Scientist: The target is bacterial NADH-quinone oxidoreductase, possibly just one domain of it: MMIIKDAIRERLGNKIIAWEEKSSRRVYFTVAKEDILEAARLLFKELGLRFAIASGADTTEALEILYHFSYDKNGEFYSVRVLLRDKAHPEIDSLARLFPGAEWIEREIWEMLGIKFKGHPNLKRLLLAEDWPEGNYPLRRESS

The starting nanobody, numbered sequentially along its chain, is: EVQLVESGGGLVQAGGSLRLSCVASGIASLSYGMAWYRQPPGNERDWVATINNVGTYYADSVKGRFTVSRDNAKNTLYLQMNSLEPEDTATYYCWDGYREIWGQGTLVTVSS

Computed backbone of the complex, before any changes:
């Protein structure tokens, strides 16, 4: 049986900005935004983890995206963190081409936080009304 | 603000050694990685070595010759470069993963 955390550290090693084991079954690790597609491809396509969900947040230092993956065979959970420090023009490659499950959540994150997902097949509003003001992102911090 | 200042570059003969330093101002984070990159003349910036809280990692071209280390008390990243070759000639850059910022670089020239 493959040890997932060992495979991740071997294959992504130098691209891991930070690695945190919250428990024996719960790992967070950070990669640069330029490496997210490689990280997600490794987890989903090569290691067989299931994409569970993503979330976005507007933190003091950056816009944050967490991509949550589950290895269902042993219940391990891996969260990939990306920080987007340019809050004026935040963008990152879309994961929707790797797995369709990303498409819906990326639309939600875009409309709530204004993060553009490059290459997304249908980046349109999902939850906000069509007359909602352009550039008004409900989950953004208005002051620091 | 965090700034990175590299030093220790210079001219060295092939087979020689140099030690580069990168001093980071501001808050250090022990859980975040730091790295060395280099940009040979007329070429793109290439990854050289990384130290993070998992371990140390090296590009194949420098394995066995270069050693990355850091002194967290001094907020300093080091690159020990041994058995230098003319192909190692480049501007060497420090990268900090906590802020994802670059230093201004230090030039290493290896003469044959």
């Amino acid at each position: 049986m493959m040890i997932i955390k060992d495979a991740i550290r071997e294959r992504l090693g130098n691209k891991i900005i930070a690695w945190e084991e919250k428990s024996s079954r719960r790992v967070y690790f950070t990669v640069a935004k330029e490496d997210i597609l490689e990280a997600a491809r490794l987890l989903f396509k090569e290691l067989g983890l299931r994409f569970a969900i993503a979330s976005g947040a507007d933190t003091t230092e950056a816009l944050e995206i967490l991509y949550h993956f589950s290895y269902d065979k042993n219940g391990e959970f891996y969260s990939v963190r990306v920080l987007l420090r340019d809050k004026a023009h935040p963008e990152i490659d879309s994961l929707a081409r790797l797995f369709p499950g990303a498409e819906w959540i990326e639309r939600e994150i875009w409309e709530m936080l204004g993060i553009k997902f490059k290459g997304h097949p249908n980046l349109k509003r999902l939850l906000l009304a069509e007359d909602w003001p352009e550039g008004n992102y409900p989950l953004r911090r208005e002051s620091s | 603000e965090v700034q990175l200042v590299e030093s220790g570059g210079g001219l060295v003969q092939a087979g020689g050694s140099l030690r580069l330093s990168c001093v980071a101002s501001g808050i250090a984070s022990l859980s975040y990685g730091m790295a060395w990159y280099r940009q040979p003349p007329g070429n793109e910036r290439d990854w050289v070595a990384t130290i993070n809280n998992v371990g140390t990692y090296y590009a194949d071209s420098v394995k066995g010759r270069f050693t990355v280390s850091r002194d967290n008390a001094k907020n300093t990243l080091y690159l020990q470069m041994n058995s230098l070759e003319p192909e190692d000639t480049a501007t060497y850059y420090c990268w900090d993963g906590y802020r994802e910022i670059w230093g201004q670089g230090t030039l290493v020239t290896v003469s044959s």

Colleague: All structures and binding effects here are computed rather than measured, so they may be mistaken.

Scientist: Is the Gly33Arg/Asn52Asp candidate worth synthesizing if I want tighter binding?

Colleague: No, it probably binds far worse. The binder's Gly33, in CDR1, hydrogen-bonds backbone to backbone with target Ile17, while its Asn52, in CDR2, bonds to the backbone of target Gly13 and Ile16. The candidate has no reliable docked position. Arginine may crowd the backbone pairing, and aspartate cannot donate hydrogen bonds as asparagine does, but either could be responsible.

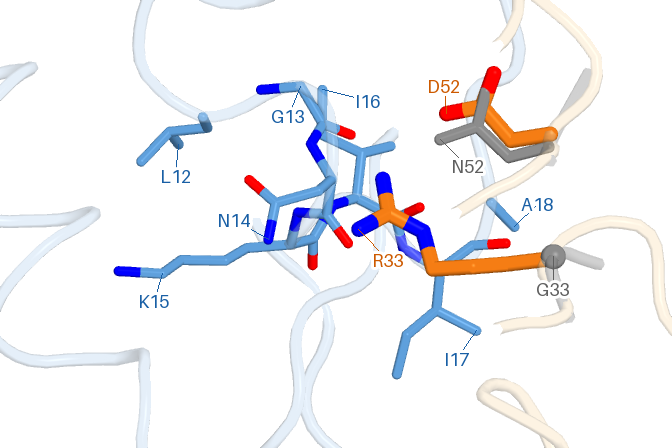
Gly33Arg/Asn52Asp is overlaid on the earlier pose near target Gly13, Ile16 and Ile17, with old side chains gray, new ones orange and target residues blue. Only one of the repeated predictions is pictured each time, with dashes for its possible hydrogen bonds; the text goes by what most predictions agree on, which may be fewer bonds.

Scientist: If the Arg99Tyr candidate were made, would it lose grip on the target?

Colleague: No, its predicted grip tightens, making it the best design so far. Either residue at this CDR3 position only grazes target Arg85, so the benefit seems indirect. In CDR2, Thr50 and Tyr57 gain hydrogen bonds to the backbone of target Asn14 and Arg9, respectively, and Val54 now rests against target Ile16.

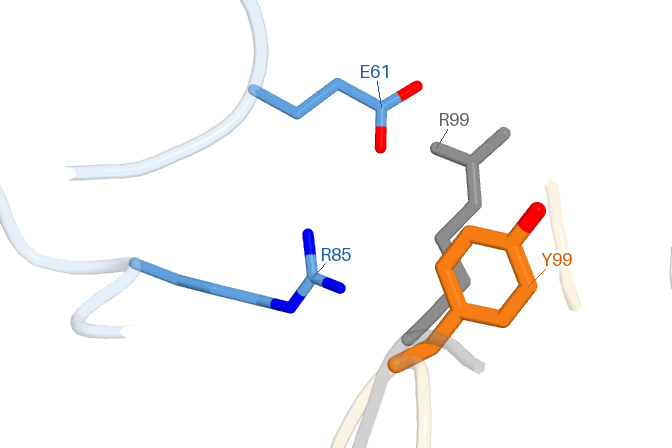
Arg99Tyr is shown with target Glu61 and Arg85.

Scientist: Suppose someone swapped in Tyr57His. Would that be an upgrade?

Colleague: No, a large predicted downgrade. The binder's Tyr57 lies against Gly13 and Asn14 in a target helix while bonding to the Arg9 backbone. With histidine, no convincing complex emerges. The smaller ring probably cannot span that distance.

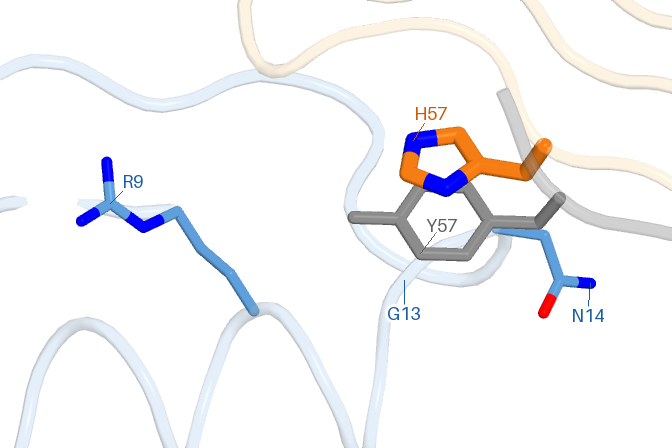
Tyr57His is shown with target Arg9, Gly13 and Asn14.

Scientist: What's the binding verdict on Thr50Asp?

Colleague: Unfavorable: much weaker predicted binding. The binder's Thr50 nestles against target Asn14 and bonds to its backbone, whereas the aspartate candidate cannot be placed with confidence. Putting a charge in that close polar contact is probably costly.

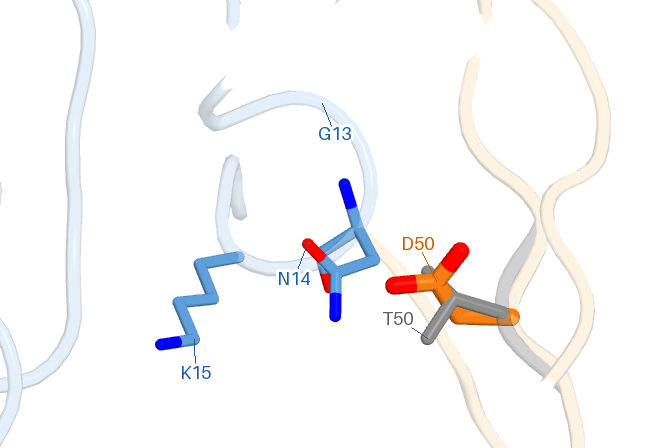
Thr50Asp is overlaid on the earlier pose near target Gly13, Asn14 and Lys15.

Scientist: Is Tyr32Gln/Tyr99Trp worth making for tighter binding?

Colleague: Probably not; predicted binding looks unchanged, so neither mutation is kept. In CDR1, glutamine touches target Ala18 just as tyrosine does. The binder's Trp99 leans on target Glu61, where Tyr99 only brushes Arg85. Both positions may be tolerant, though opposing effects could cancel.

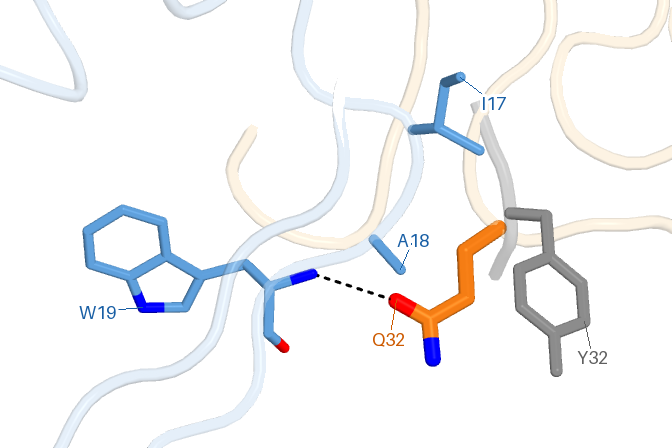
Tyr32Gln is shown with target Ile17, Ala18 and Trp19.

Scientist: Would Gly33Ile/Trp95Ile loosen the binder's hold?

Colleague: Yes, the predicted hold loosens greatly, and the binding position becomes uncertain. Both original residues meet Ile17 on a target strand, Gly33 through its backbone and Trp95 through its side chain. Added bulk at the glycine could obstruct that approach, or the lost ring could leave a gap; the pair doesn't separate these possibilities.

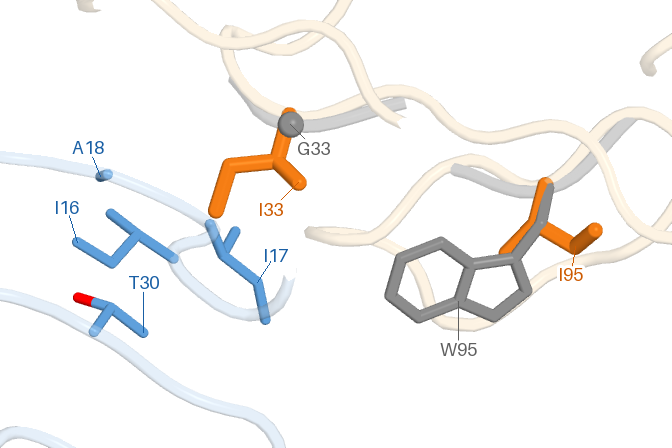
Gly33Ile/Trp95Ile is overlaid on the earlier pose near target Ile16, Ile17 and Ala18.

Scientist: Would swapping in Val54Pro/Gly97Thr be an upgrade?

Colleague: No, a steep predicted downgrade, with no dependable complex. The binder's Val54 sits against target Arg9, Ile16 and Trp19, while Gly97 in CDR3 skims target Ile17. Proline restricts the backbone and threonine adds a branch where glycine allows flexibility, so either might distort its loop.

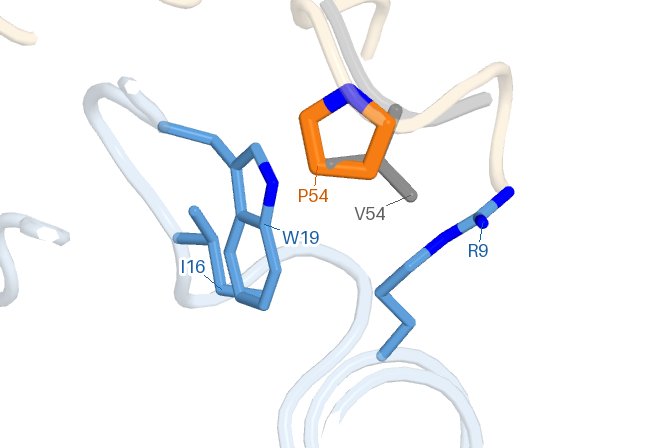
Val54Pro is shown with target Arg9, Ile16 and Trp19.

Scientist: What's the verdict on Val54Ile?

Colleague: Favorable: stronger predicted binding, so it joins Arg99Tyr in the best design so far. Isoleucine touches the same target residues as valine: Arg9, Ile16 and Trp19. Its extra carbon probably fills this largely hydrophobic patch better while preserving the branched shape.

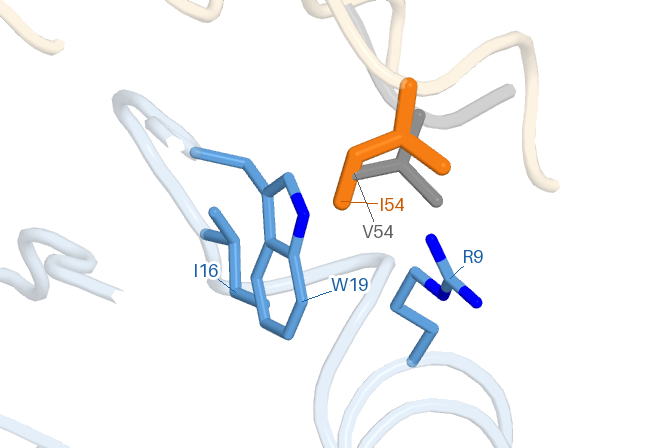
Val54Ile is shown with target Arg9, Ile16 and Trp19.

Scientist: With Ile54 in place, is Tyr57His worth synthesizing?

Colleague: No, it probably binds far worse here too. Histidine still contacts target Gly13 and Asn14 but lacks tyrosine's bond to the Arg9 backbone. The binder also loses the hydrogen bonds from Thr50 to target Asn14 and from Tyr98 to target Glu61, suggesting that the disturbance spreads across the interface.

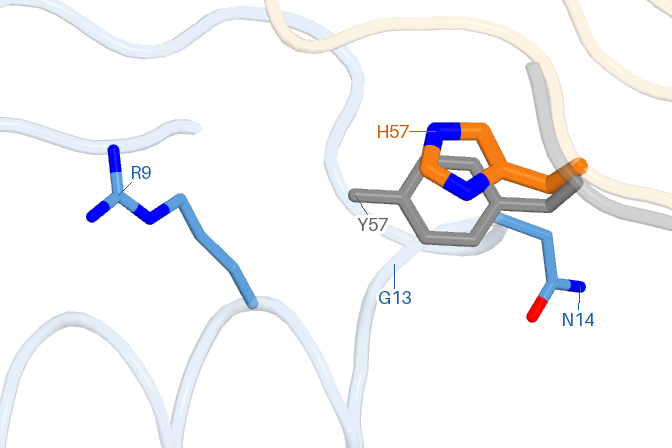
Tyr57His is shown again with target Arg9, Gly13 and Asn14.

Scientist: Would the binder lose grip with Tyr57Leu?

Colleague: Yes, its computed grip weakens sharply, and it finds no clear seat on the target. Leucine is hydrophobic, but it has neither tyrosine's flat face to lay against target Gly13 and Asn14 nor a hydroxyl for the Arg9 backbone. Hydrophobicity alone seems insufficient.

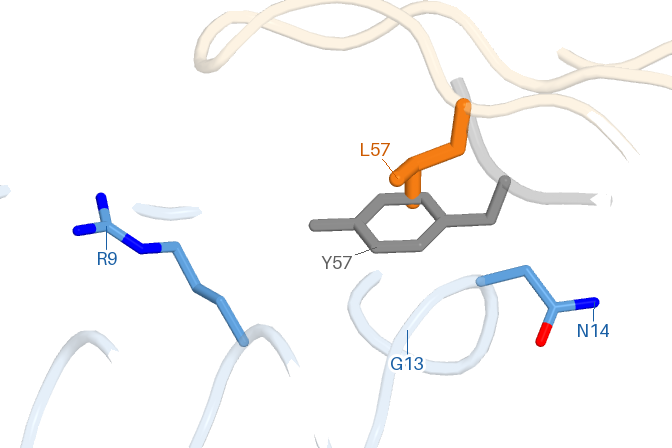
Tyr57Leu is shown with target Arg9, Gly13 and Asn14.

Scientist: Suppose it were Tyr57Trp. Is that an upgrade?

Colleague: No, a predicted downgrade, though milder than with histidine or leucine. Tryptophan still covers target Gly13 and Asn14 but misses the Arg9 backbone bond. The binder's Ile54 also loses target Ile16, and its Tyr98 loses the bond to target Glu61. A large aromatic face apparently replaces only part of what tyrosine offers.

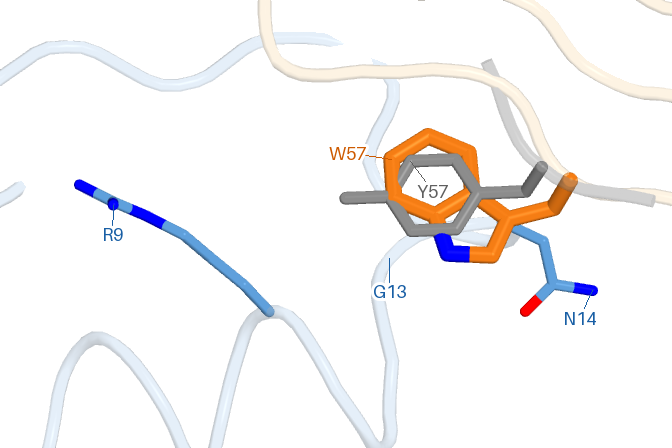
Tyr57Trp is shown with target Arg9, Gly13 and Asn14.

Scientist: And the binding verdict on Ile54Tyr?

Colleague: Unfavorable: far weaker predicted binding, with no trustworthy docking. The space among target Arg9, Ile16 and Trp19 accommodates valine and suits isoleucine better, but tyrosine's long, rigid side chain probably overfills it.

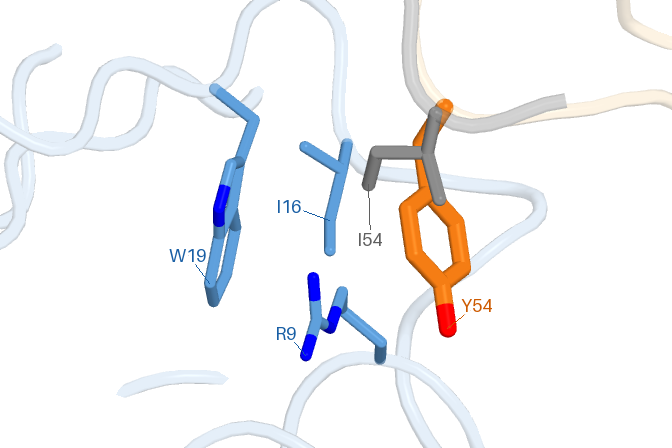
Ile54Tyr is shown with target Arg9, Ile16 and Trp19.

Scientist: If tighter binding is my goal, should I make Tyr57Asn?

Colleague: No, it is expected to bind much worse, and its placement is unresolved. Asparagine can hydrogen-bond, but it is probably too short to reach the target's Arg9 backbone and too small to cover Gly13 and Asn14 as tyrosine does.

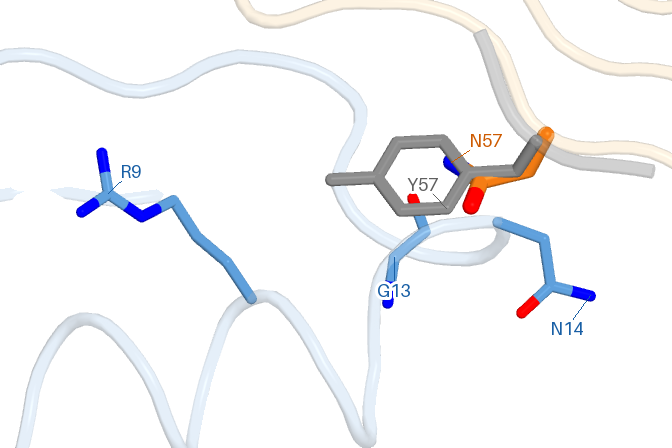
Tyr57Asn is shown with target Arg9, Gly13 and Asn14.

Scientist: Would an Asn52Leu candidate lose its hold?

Colleague: Yes, its predicted hold is far weaker, with no credible bound arrangement. Leucine is close to asparagine in size, but its side chain cannot hydrogen-bond to the backbone of target Gly13 and Ile16. That suggests the binder needs the amide here, since those backbone groups would otherwise be covered without a partner.

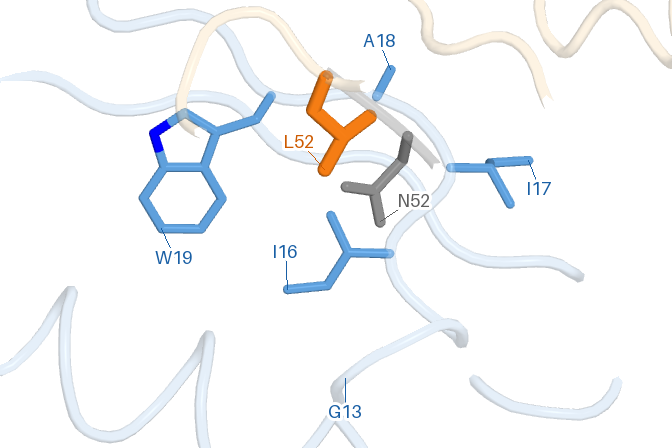
Asn52Leu is shown with target Gly13 and Ile16 through Trp19.

Scientist: Would Tyr98Asn be an upgrade for binding?

Colleague: No, more of a wash in the predictions, so Tyr98 stays. This CDR3 tyrosine lies against target Glu61 and hydrogen-bonds to it. Asparagine gives that up but adds a bond to target Arg85, and both residues keep a backbone hydrogen bond with Arg85. The exchange appears roughly even.

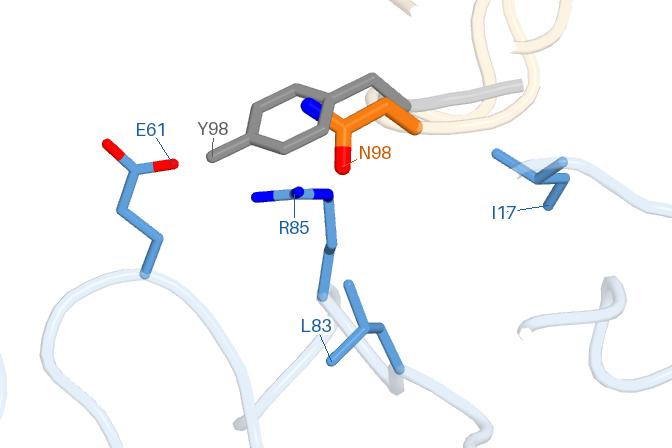
Tyr98Asn is shown with target Ile17, Glu61, Leu83 and Arg85.

Scientist: What's the verdict on Thr50Ser?

Colleague: Unfavorable: much weaker predicted binding. Serine keeps both the contact with target Asn14 and the bond to its backbone. Elsewhere, the binder's Tyr98 gains contact with target Leu83, but its Tyr57 loses the bond to target Arg9. Threonine's methyl may help align this region, though the contacts don't fully explain so large a drop.

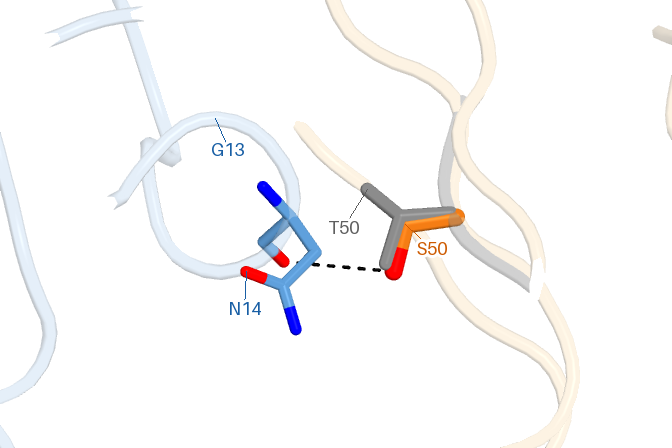
Thr50Ser is shown with target Gly13 and Asn14.

Scientist: Is Tyr99Lys worth synthesizing for a tighter binder?

Colleague: Probably not; computed binding is about the same, so Tyr99 stays. Where tyrosine only grazes target Arg85, lysine forms a salt bridge with target Glu61 but brings its positive charge near Arg85. The binder's Glu100 gains a salt bridge to Arg85 and contact with target Ile17, while its Tyr98 loses the Glu61 bond. The gains and costs seem to balance.

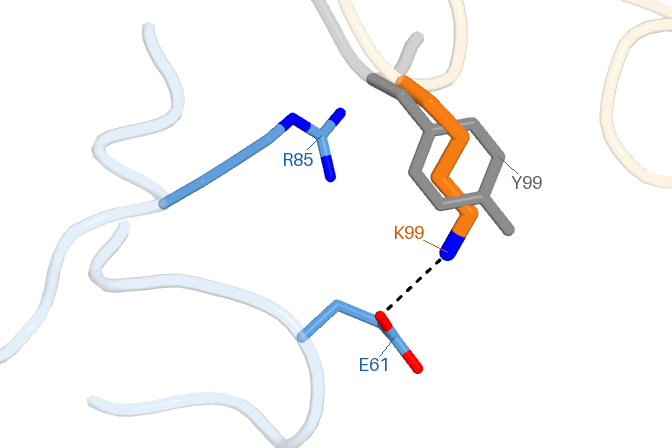
Tyr99Lys is shown with target Glu61 and Arg85.

Scientist: If Gly97Met/Glu100Asp were made, would it lose grip?

Colleague: No, its predicted grip tightens, and both CDR3 mutations are kept. Met97 lies against target Lys15 and Ile17, where glycine only skims Ile17. Glu100 touches target Ala32 and sits near the like-charged Glu34, whereas Asp100 makes no lasting contact. The binder's Tyr98 now meets target Ile17 and Leu83, while its Trp95 leaves Ile17. Better hydrophobic contact, reduced repulsion or both could explain the gain.

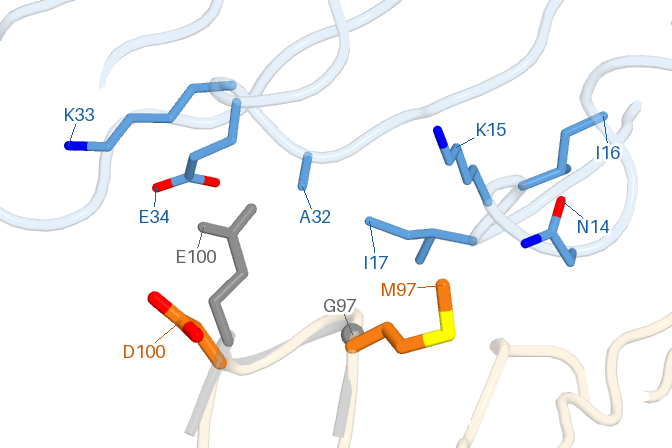
Gly97Met/Glu100Asp is shown with target Lys15, Ile17, Ala32 and Glu34.

Scientist: Which design comes out best overall?

Colleague: The one carrying Val54Ile/Gly97Met/Arg99Tyr/Glu100Asp, which has a confidently modelled interface and is predicted to bind far better than the start: EVQLVESGGGLVQAGGSLRLSCVASGIASLSYGMAWYRQPPGNERDWVATINNIGTYYADSVKGRFTVSRDNAKNTLYLQMNSLEPEDTATYYCWDMYYDIWGQGTLVTVSS

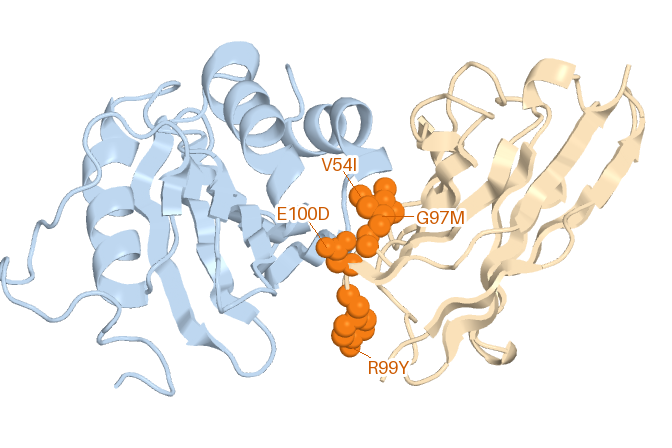
The final complex shows the target in pale blue and the binder in pale orange, with side chains that differ from the start as orange spheres.

Scientist: So what does this target want from a binder?

Colleague: The predictions favor precise hydrogen bonds to its backbone, supported by well-fitted hydrophobic side chains. The binder's CDR2 carries much of this: threonine at 50 for target Asn14, an amide at 52 for Gly13 and Ile16, isoleucine at 54 against Arg9, Ile16 and Trp19, and tyrosine at 57, covering the helix and reaching the Arg9 backbone. The binder's Asn53 and Trp47 also meet target Trp19 and Asn14, respectively, though neither is varied here.

The binder's Gly33 pairs with the target's Ile17 backbone and looks best left small, although it only changes alongside other mutations. In CDR3, the predictions favor Met97 and Asp100 together, with Met97 and Tyr98 covering target Ile17. Positions 98 and 99, and perhaps 32, have more latitude, though tyrosine beats arginine at 99.

They argue against replacing Thr50, Asn52 or Tyr57, even with similar residues, and against a bulky ring at 54. They also give no reason to count on added salt bridges near target Glu61 and Arg85, which leave predicted binding about where it is.